# Side-chain substitutions in a minibinder against a bacterial transglycosylase SLT domain-containing protein

The target was a bacterial transglycosylase SLT domain-containing protein.

Target sequence: MKSHKKGTLMGNILFKRYLKNTKWVNNSLSKEELQRFRETIGLFQKYSETYDFDWLMVTALAYQESRIDQSKRSHVGAIGVMQLMPSTAADKNVNIASIEEIENNIHAGVKYLRFIINQYYEKEPMNEVNKALFAFASYNAGPARVARLRREAKKMGLDPNVWFRNVEIVAAKRIGRETVQYVSNIYKYYTAYRLIVEEGKLKTEAMKKITDK

Starting binder sequence: MSDDDDDFDEDALREAAEEFLSADDDDREEALERLIDLIIDVDARYGDDAIAFVRRVIEDYLSD

Predicted starting complex, target first:
């Protein structure tokens, strides 16, 4: 049984510090903006639990894609928080309608990540972090392209089941730095979130010891 | 020395974590970015245990 305390340390100030988005923190002082933010985090938690993801990784992907802004539209028609193409959402392996609505957008994006892992990476000899990293790369560059990069990495004597400093090198060489930076940014945001959560827990425990003098 | 992977990863990670913990507000973002870069390097070599190691360093630091 999962604890309801997962992700309870999320707050605007922490996002501002580590996501470098001082503008939206200043604007989020309104009660309405804070409420939308809290509701969005709950959706990440809900669908990450449904599809067996760390919700902080999904949050990090959403920040990279849109800064968690459902109004965002790309030049090629990607929609919302998760920047999904309507064709991806309509695909029979995702099949979630009305992705203009934020809950459906997040649902479809997390479901698509899980589909990518199950289809391309679940049976590969890679750890869970790398399955997520390859799923992020595939989300950005397409699974077929990542498959080609992995085959080339193997031919070069690199490990095709490790992204950092392995397939990442081939991606930088063959398709440029966009996908490399995309995956690196997501892991950077995720790591920052994890460290903030752990630091907060440990500081609370340490403060109890100091106040007992 | 430069070929000793174990010394580089653990000592550098501990130092970066302690710099983050001791940084004032103006320096914390820079210290965190350096720590994250080292975590990524460790994960590239060891898989997914870098965050767990850093968490133990933080715990030890705060218990002193």
């Amino acid at each position: 049984m999962k604890s309801h305390k997962k992700g309870t340390l999320m707050g605007n100030i922490l996002f501002k510090r580590y996501l470098k988005n001082t503008k939206w923190v200043n604007n989020s002082l309104s009660k309405e903006e804070l409420q939308r933010f809290r509701e969005t985090i709950g959706l990440f938690q809900k669908y990450s639990e449904t599809y067996d993801f760390d919700w902080l990784m999904v949050t990090a992907l959403a920040y990279q894609e849109s800064r968690i802004d459902q109004s965002k539209r790309s030049h090629v028609g990607a929609i919302g928080v998760m920047q999904l193409m309507p064709s991806t959402a309509a695909d029979k392996n995702v099949n979630i309608a009305s992705i203009e609505e934020i809950e459906n957008n997040i649902h479809a994006g997390v479901k698509y990540l899980r589909f990518i892992i199950n289809q391309y990476y679940e049976k590969e000899p890679m750890n869970e972090v790398n399955k997520a990293l390859f799923a992020f790369a595939s989300y950005n560059a397409g699974p077929a392209r990542v498959a080609r990069l992995r085959r080339e990495a193997k031919k070069m004597g690199l490990d095709p089941n490790v992204w950092f400093r392995n397939v990442e090198i081939v991606a930088a060489k063959r398709i440029g730095r966009e996908t490399v930076q995309y995956v690196s940014n997501i892991y950077k945001y995720y790591t920052a979130y994890r460290l903030i959560v752990e630091e907060g827990k440990l500081k609370t425990e340490a403060m109890k010891k100091i106040t007992d003098k | 020395m430069s070929d000793d992977d174990d010394d580089f990863d653990e000592d550098a990670l501990r130092e970066a974590a302690e710099e983050f913990l001791s940084a004032d507000d103006d320096d914390r973002e820079e210290a965190l970015e350096r720590l994250i870069d080292l975590i990524i390097d460790v994960d590239a070599r060891y898989g997914d245990d870098a965050i767990a190691f850093v968490r133990r360093v933080i715990e030890d630091y705060l218990s002193d």

All structures and binding effects described here were computed, not measured.

## 1. E33R and I58S

Our calculations indicated that E33R and I58S together disfavored complex formation, so the starting design remained the running best. Binder E33, in helix 2, had made no lasting contact with the target, whereas I58, in helix 3, had rested against target L202. Serine may have been too small and polar to maintain that packing, but the candidate could not be placed reliably on the target, and neither substitution was tested alone.

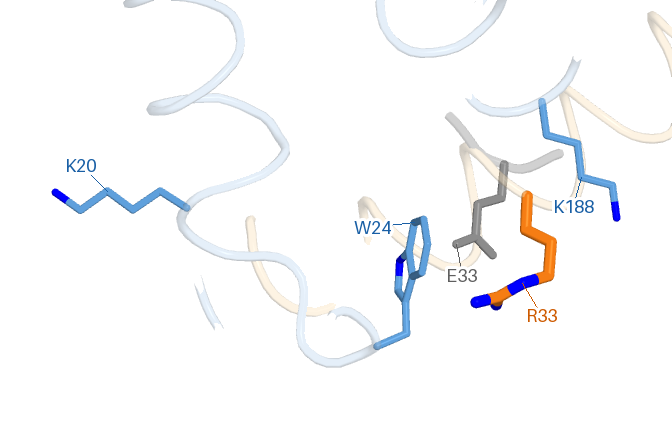
E33R with target K20, W24 and K188, showing the old side chain in gray, the new in orange and target residues in blue. Here and below, any dashes link polar atoms that lie close in one sampled model; the description keeps to bonds found in a majority of the models.

## 2. F20Y and I36V

For F20Y with I36V, predicted affinity was improved, and both were carried forward. In binder helix 1, tyrosine preserved the ring's packing against target E199 and added a hydrogen bond to it, a plausible benefit of offering a hydroxyl to an acidic residue. In helix 2, the smaller valine still reached target K188, T191 and A192. The two contributions could not be separated.

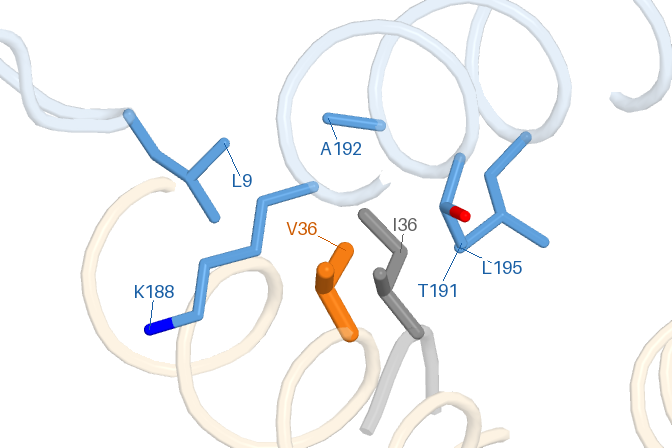
I36V with target L9, K188, T191, A192 and L195.

## 3. R28K

Once R28K was made, the modelled interaction was strengthened, and this candidate became the running best. Binder R28, in helix 2, had formed a salt bridge with target E199 but also lay near target K20 and K203. Lysine kept the bridge without those close approaches in this model, which may have eased repulsion between positive charges. A salt bridge also appeared between binder E33 and target K188.

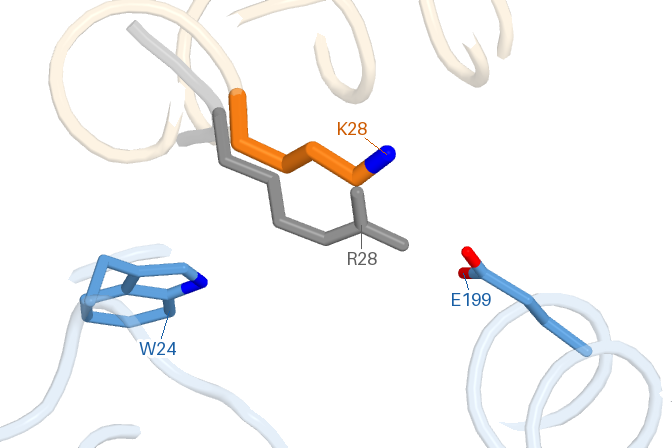
R28K with target W24 and E199.

## 4. Y20I, D37N and V42N

The calculations indicated that Y20I, D37N and V42N together strongly disfavored complex formation, and none was kept. No dependable bound arrangement emerged. Isoleucine could not reproduce the hydrogen bond from binder Y20 to target E199, nor asparagine the salt bridge from D37, in helix 2, to target K188. Either loss could have mattered. Binder loop residue V42 had made no persistent contact.

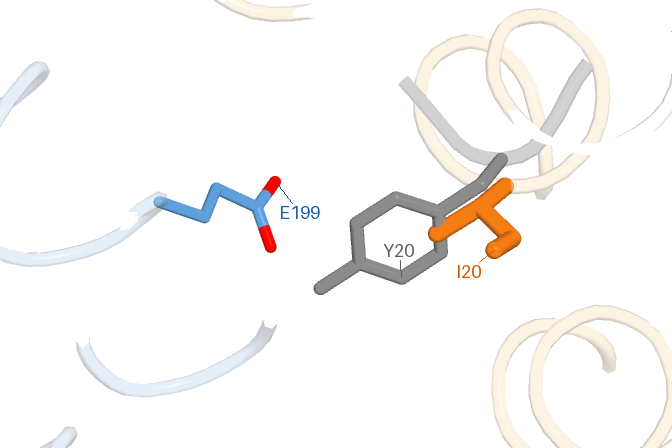
Y20I with target E199.

## 5. E29R

With E29R, predicted affinity was compromised, and the running best was unchanged. Binder E29, in helix 2, had lain against target M10 and hydrogen-bonded to its backbone. Arginine instead bonded to the backbone of target N21 and touched T22. Although binder I40 gained contact with target F164, the salt bridges from binder E33 to target K188 and binder D48 to target R194 disappeared. The charge reversal may thus have unsettled pairings well beyond its own site.

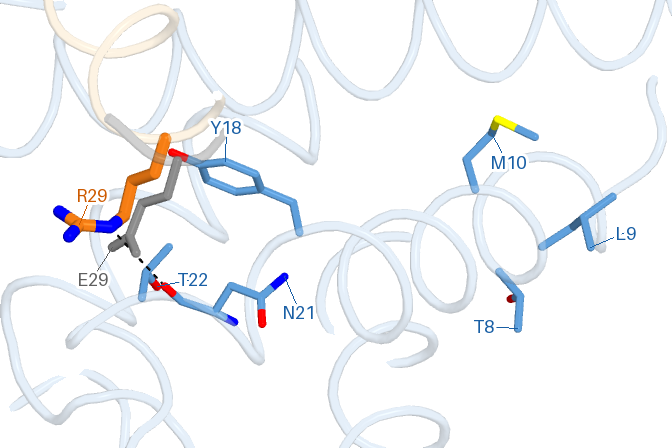
E29R with target M10, Y18, N21 and T22.

## 6. E29K and L32Q

Once E29K and L32Q were made, the computed interaction was undermined, and both were discarded. Binder K29 found no steady partner. Further along helix 2, L32 had nestled against target L195 and I196, whereas glutamine only grazed these and A192, suggesting that an amide suited this nonpolar patch poorly. Binder K28, E33 and D48 lost their salt bridges, while binder Y20 and R45 gained packing on target L195 and R165, respectively. Either substitution could have been responsible.

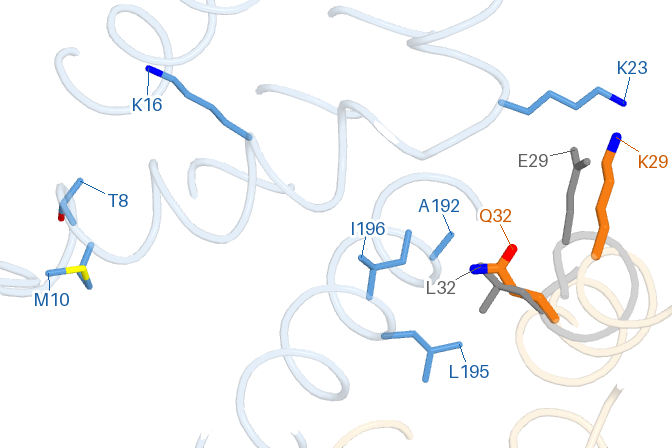
L32Q and E29K with target M10, A192, L195 and I196.

## 7. D26E, E29A and I58M

Our calculations indicated that D26E, E29A and I58M together favored complex formation, and all three entered the running best. Binder position 26, in helix 2, had no regular partner before or after. A29 gave up target M10, and M58 retained target E199 but not L202. Elsewhere, binder L32 gained packing on target A192 and binder R55 on target E198, while binder E33 and V54 lost target K188 and L195, respectively.

These mixed changes did not readily explain the gain. They did suggest that M10 contact was dispensable, and that arginine and lysine at position 29 had been liabilities for their charge or length.

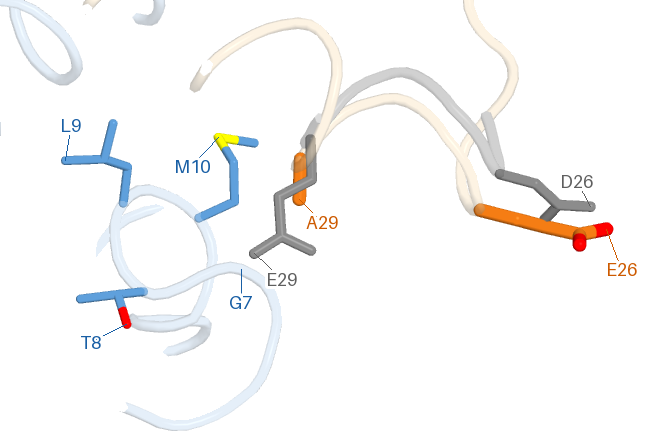
E29A and D26E with target G7, T8, L9 and M10.

## 8. Y20K

For Y20K, predicted affinity was severely compromised, so tyrosine stayed. Lysine might in principle have paired with target E199, yet the candidate adopted no convincing position on the target. Together with the candidate containing Y20I, this suggested that binder position 20 depended on aromatic packing, for which a complementary charge was no substitute.

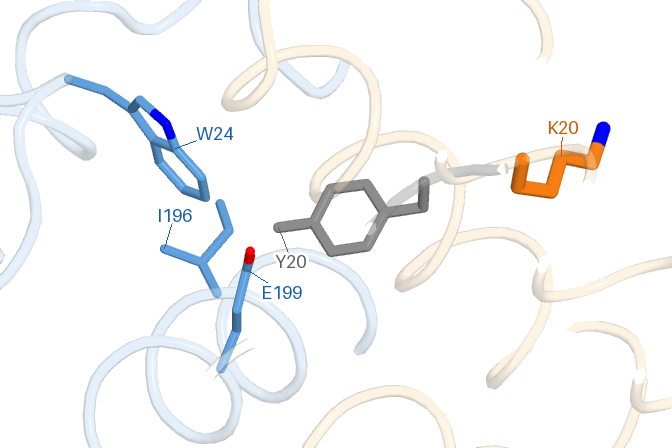
Y20K laid onto the earlier design's pose, with target W24, I196 and E199.

## 9. I40V and E59D

Once I40V and E59D were made, the modelled interaction remained about as in the running best, and neither was adopted. Both shortened a side chain while conserving its character. Binder V40, in helix 2, still met target Y187 and K188, and D59, in helix 3, still met target L202. The binder shifted, its D43 gaining target Y187 as its L32 lost target A192.

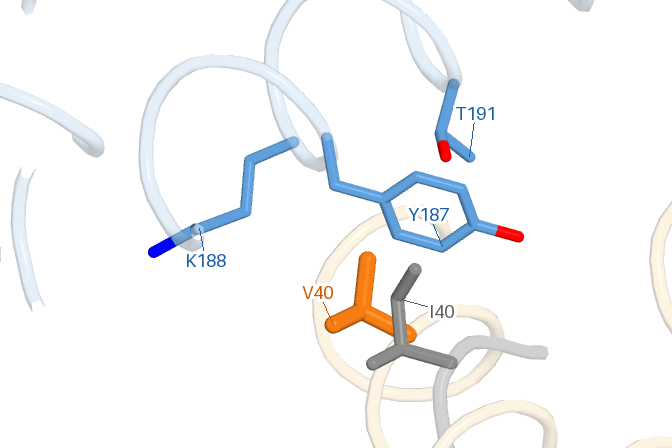
I40V with target Y187, K188 and T191.

## 10. L32Y

By our calculations, L32Y strongly disfavored complex formation, and leucine was retained. Tyrosine kept the packing on target A192, L195 and I196 and even added hydrogen bonds to the backbones of A192 and I196. However, binder L21 and K28 both lost contact with target E199, and K28 no longer lay near target K203. The ring may have been too bulky to fit without disturbing its neighbors. As with glutamine, burying a polar group here may also have been costly.

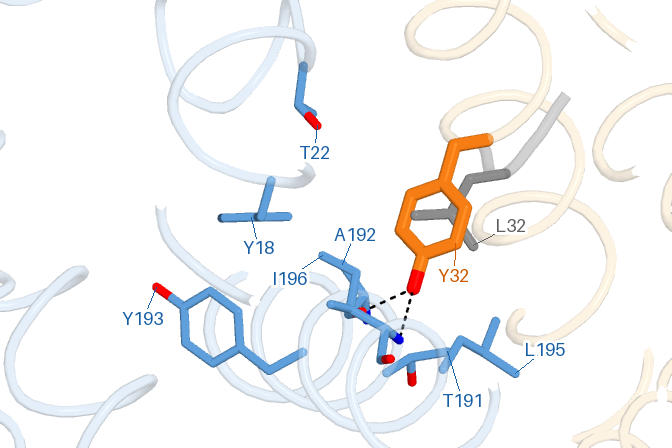
L32Y with target Y18, A192, L195 and I196.

## 11. I40T and G47L

For I40T with G47L, predicted affinity was greatly improved, and both were carried forward. Binder G47, in helix 3, had offered no side chain, whereas leucine reached target Y187, Y190 and T191. Binder T40 kept target Y187 and K188 and added T191.

The binder moved, bringing its V54 onto target L195 and its R55 onto target L202. Binder K28 lost its bridge to target E199 and its proximity to K203, and binder L32 lost target A192. Covering two tyrosines with leucine was a plausible source of the gain, although neither substitution was isolated.

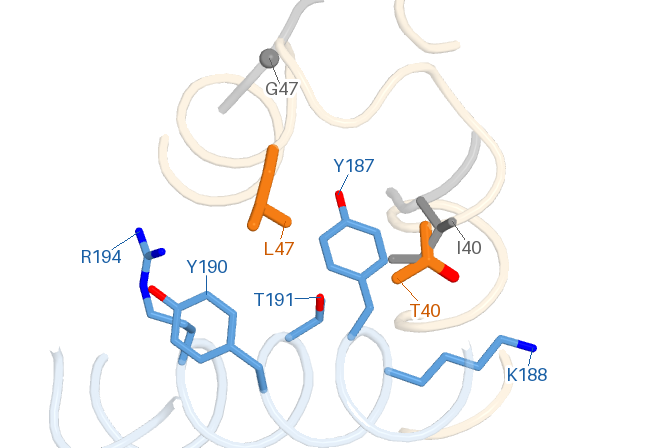
I40T and G47L with target Y187, K188, Y190, T191 and R194.

## 12. R45E and E59I

With R45E and E59I in place, the computed interaction was essentially preserved, and the running best stood. Binder loop position 45 only brushed target N127 with either charge, and I59 lay against target L202 as glutamate had. Salt bridges formed from binder K28 to target E199 and binder D43 to target R165, but K28 again approached the like charge of target K203, and no net benefit was evident.

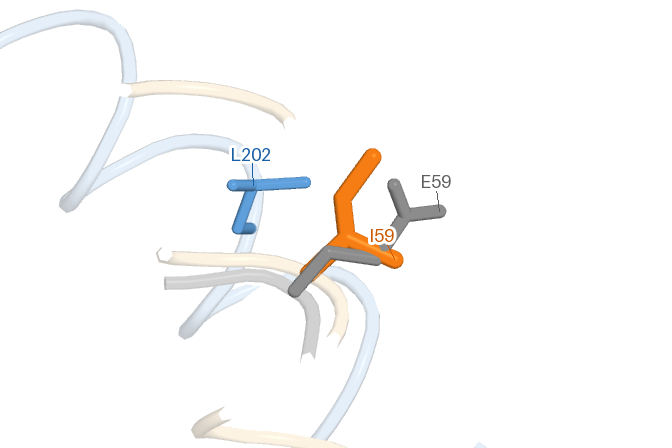
E59I with target L202.

## 13. A44V, L47Q and D48S

The calculations indicated that A44V, L47Q and D48S together strongly disfavored complex formation, and all were discarded. In the binder loop, V44 contacted target V129 instead of Y187. Binder Q47 touched and hydrogen-bonded to target Y187 but relinquished Y190 and T191, while S48 lost the salt bridge to target R194. Reduced nonpolar coverage and the missing charge pair were both plausible causes.

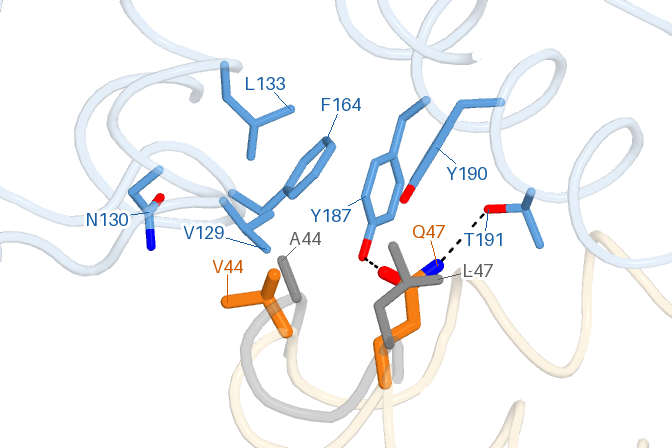
L47Q and A44V with target V129, Y187, Y190 and T191.

## 14. R45H and E59I

For R45H with E59I, predicted affinity was about unaltered, and neither was kept. Binder H45, like arginine, only skimmed target N127. Binder I59 maintained contact with target L202, and binder M58 gained packing on target E198. Positions 45 and 59 again appeared tolerant of different chemistry.

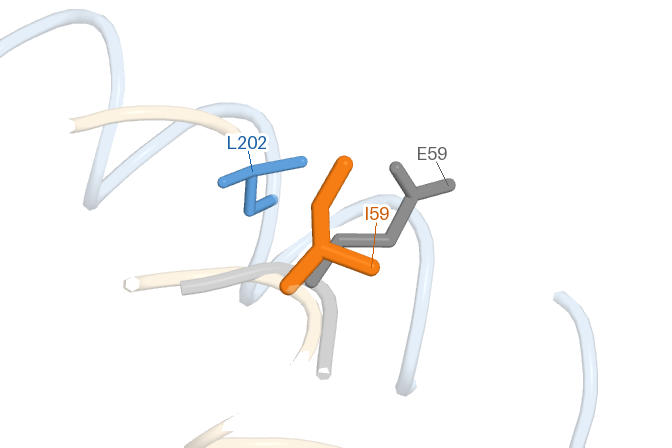
E59I with target L202.

## 15. E30D, A44P and V54S

Once E30D, A44P and V54S were made, the modelled interaction stayed much as in the running best, which was retained. Binder position 30, in helix 2, had no steady partner in either form. P44 added target V129 and F164 to the existing Y187 contact, whereas S54, in helix 3, nearly lost target L195. Binder K28 regained its bridge to target E199 and its proximity to K203, and binder L32 regained target A192. Gains and losses may have cancelled.

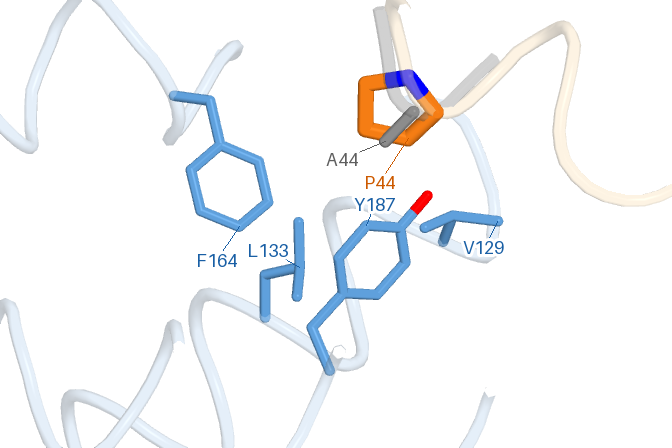
A44P with target V129, L133, F164 and Y187.

## What the target wanted from a binder

Candidate 11 was the best overall and was predicted to bind far better than the starting design. It carried F20Y, D26E, R28K, E29A, I36V, I40T, G47L and I58M.

Final binder sequence: MSDDDDDFDEDALREAAEEYLSADDEDKAEALERLVDLITDVDARYLDDAIAFVRRVMEDYLSD

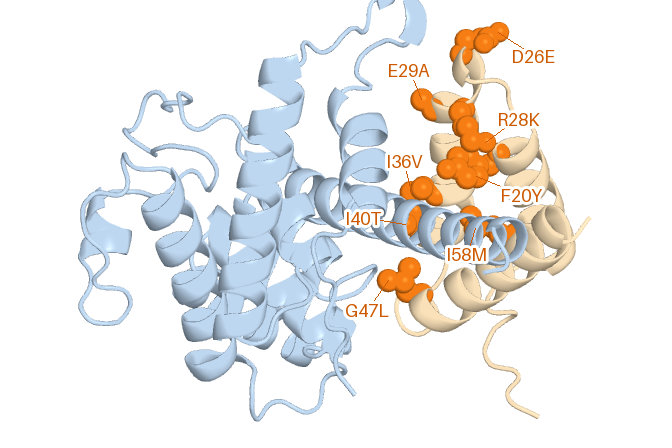
The final complex, with the target in pale blue, the binder in pale orange and side chains that differ from the start as orange spheres.

The predictions favored largely nonpolar coverage of the target's helical surface from Y187 to K203. Binder T40 and L47 covered the region around target Y187 and T191, binder L32, L35, V36, I39 and V54 the middle around target A192 and L195, and binder M58 and L62 the end at target L202. Leucine was preferred at binder positions 32 and 47, tyrosine at 20 and lysine over arginine at 28, while compact branched side chains sufficed at 36 and 40. Binder D25, D37, D48 and R55 supplied complementary charges to target R17, K188, R194 and E198, respectively.

The predictions disfavored candidates with a nonaromatic residue at binder position 20, a positive charge at 29, tyrosine at 32, glutamine at 32 or 47, or serine at 58, although several of these were seen only alongside other substitutions. Positions 45 and 59 tolerated variation, and extra hydrogen bonds or salt bridges did not by themselves ensure better predicted binding.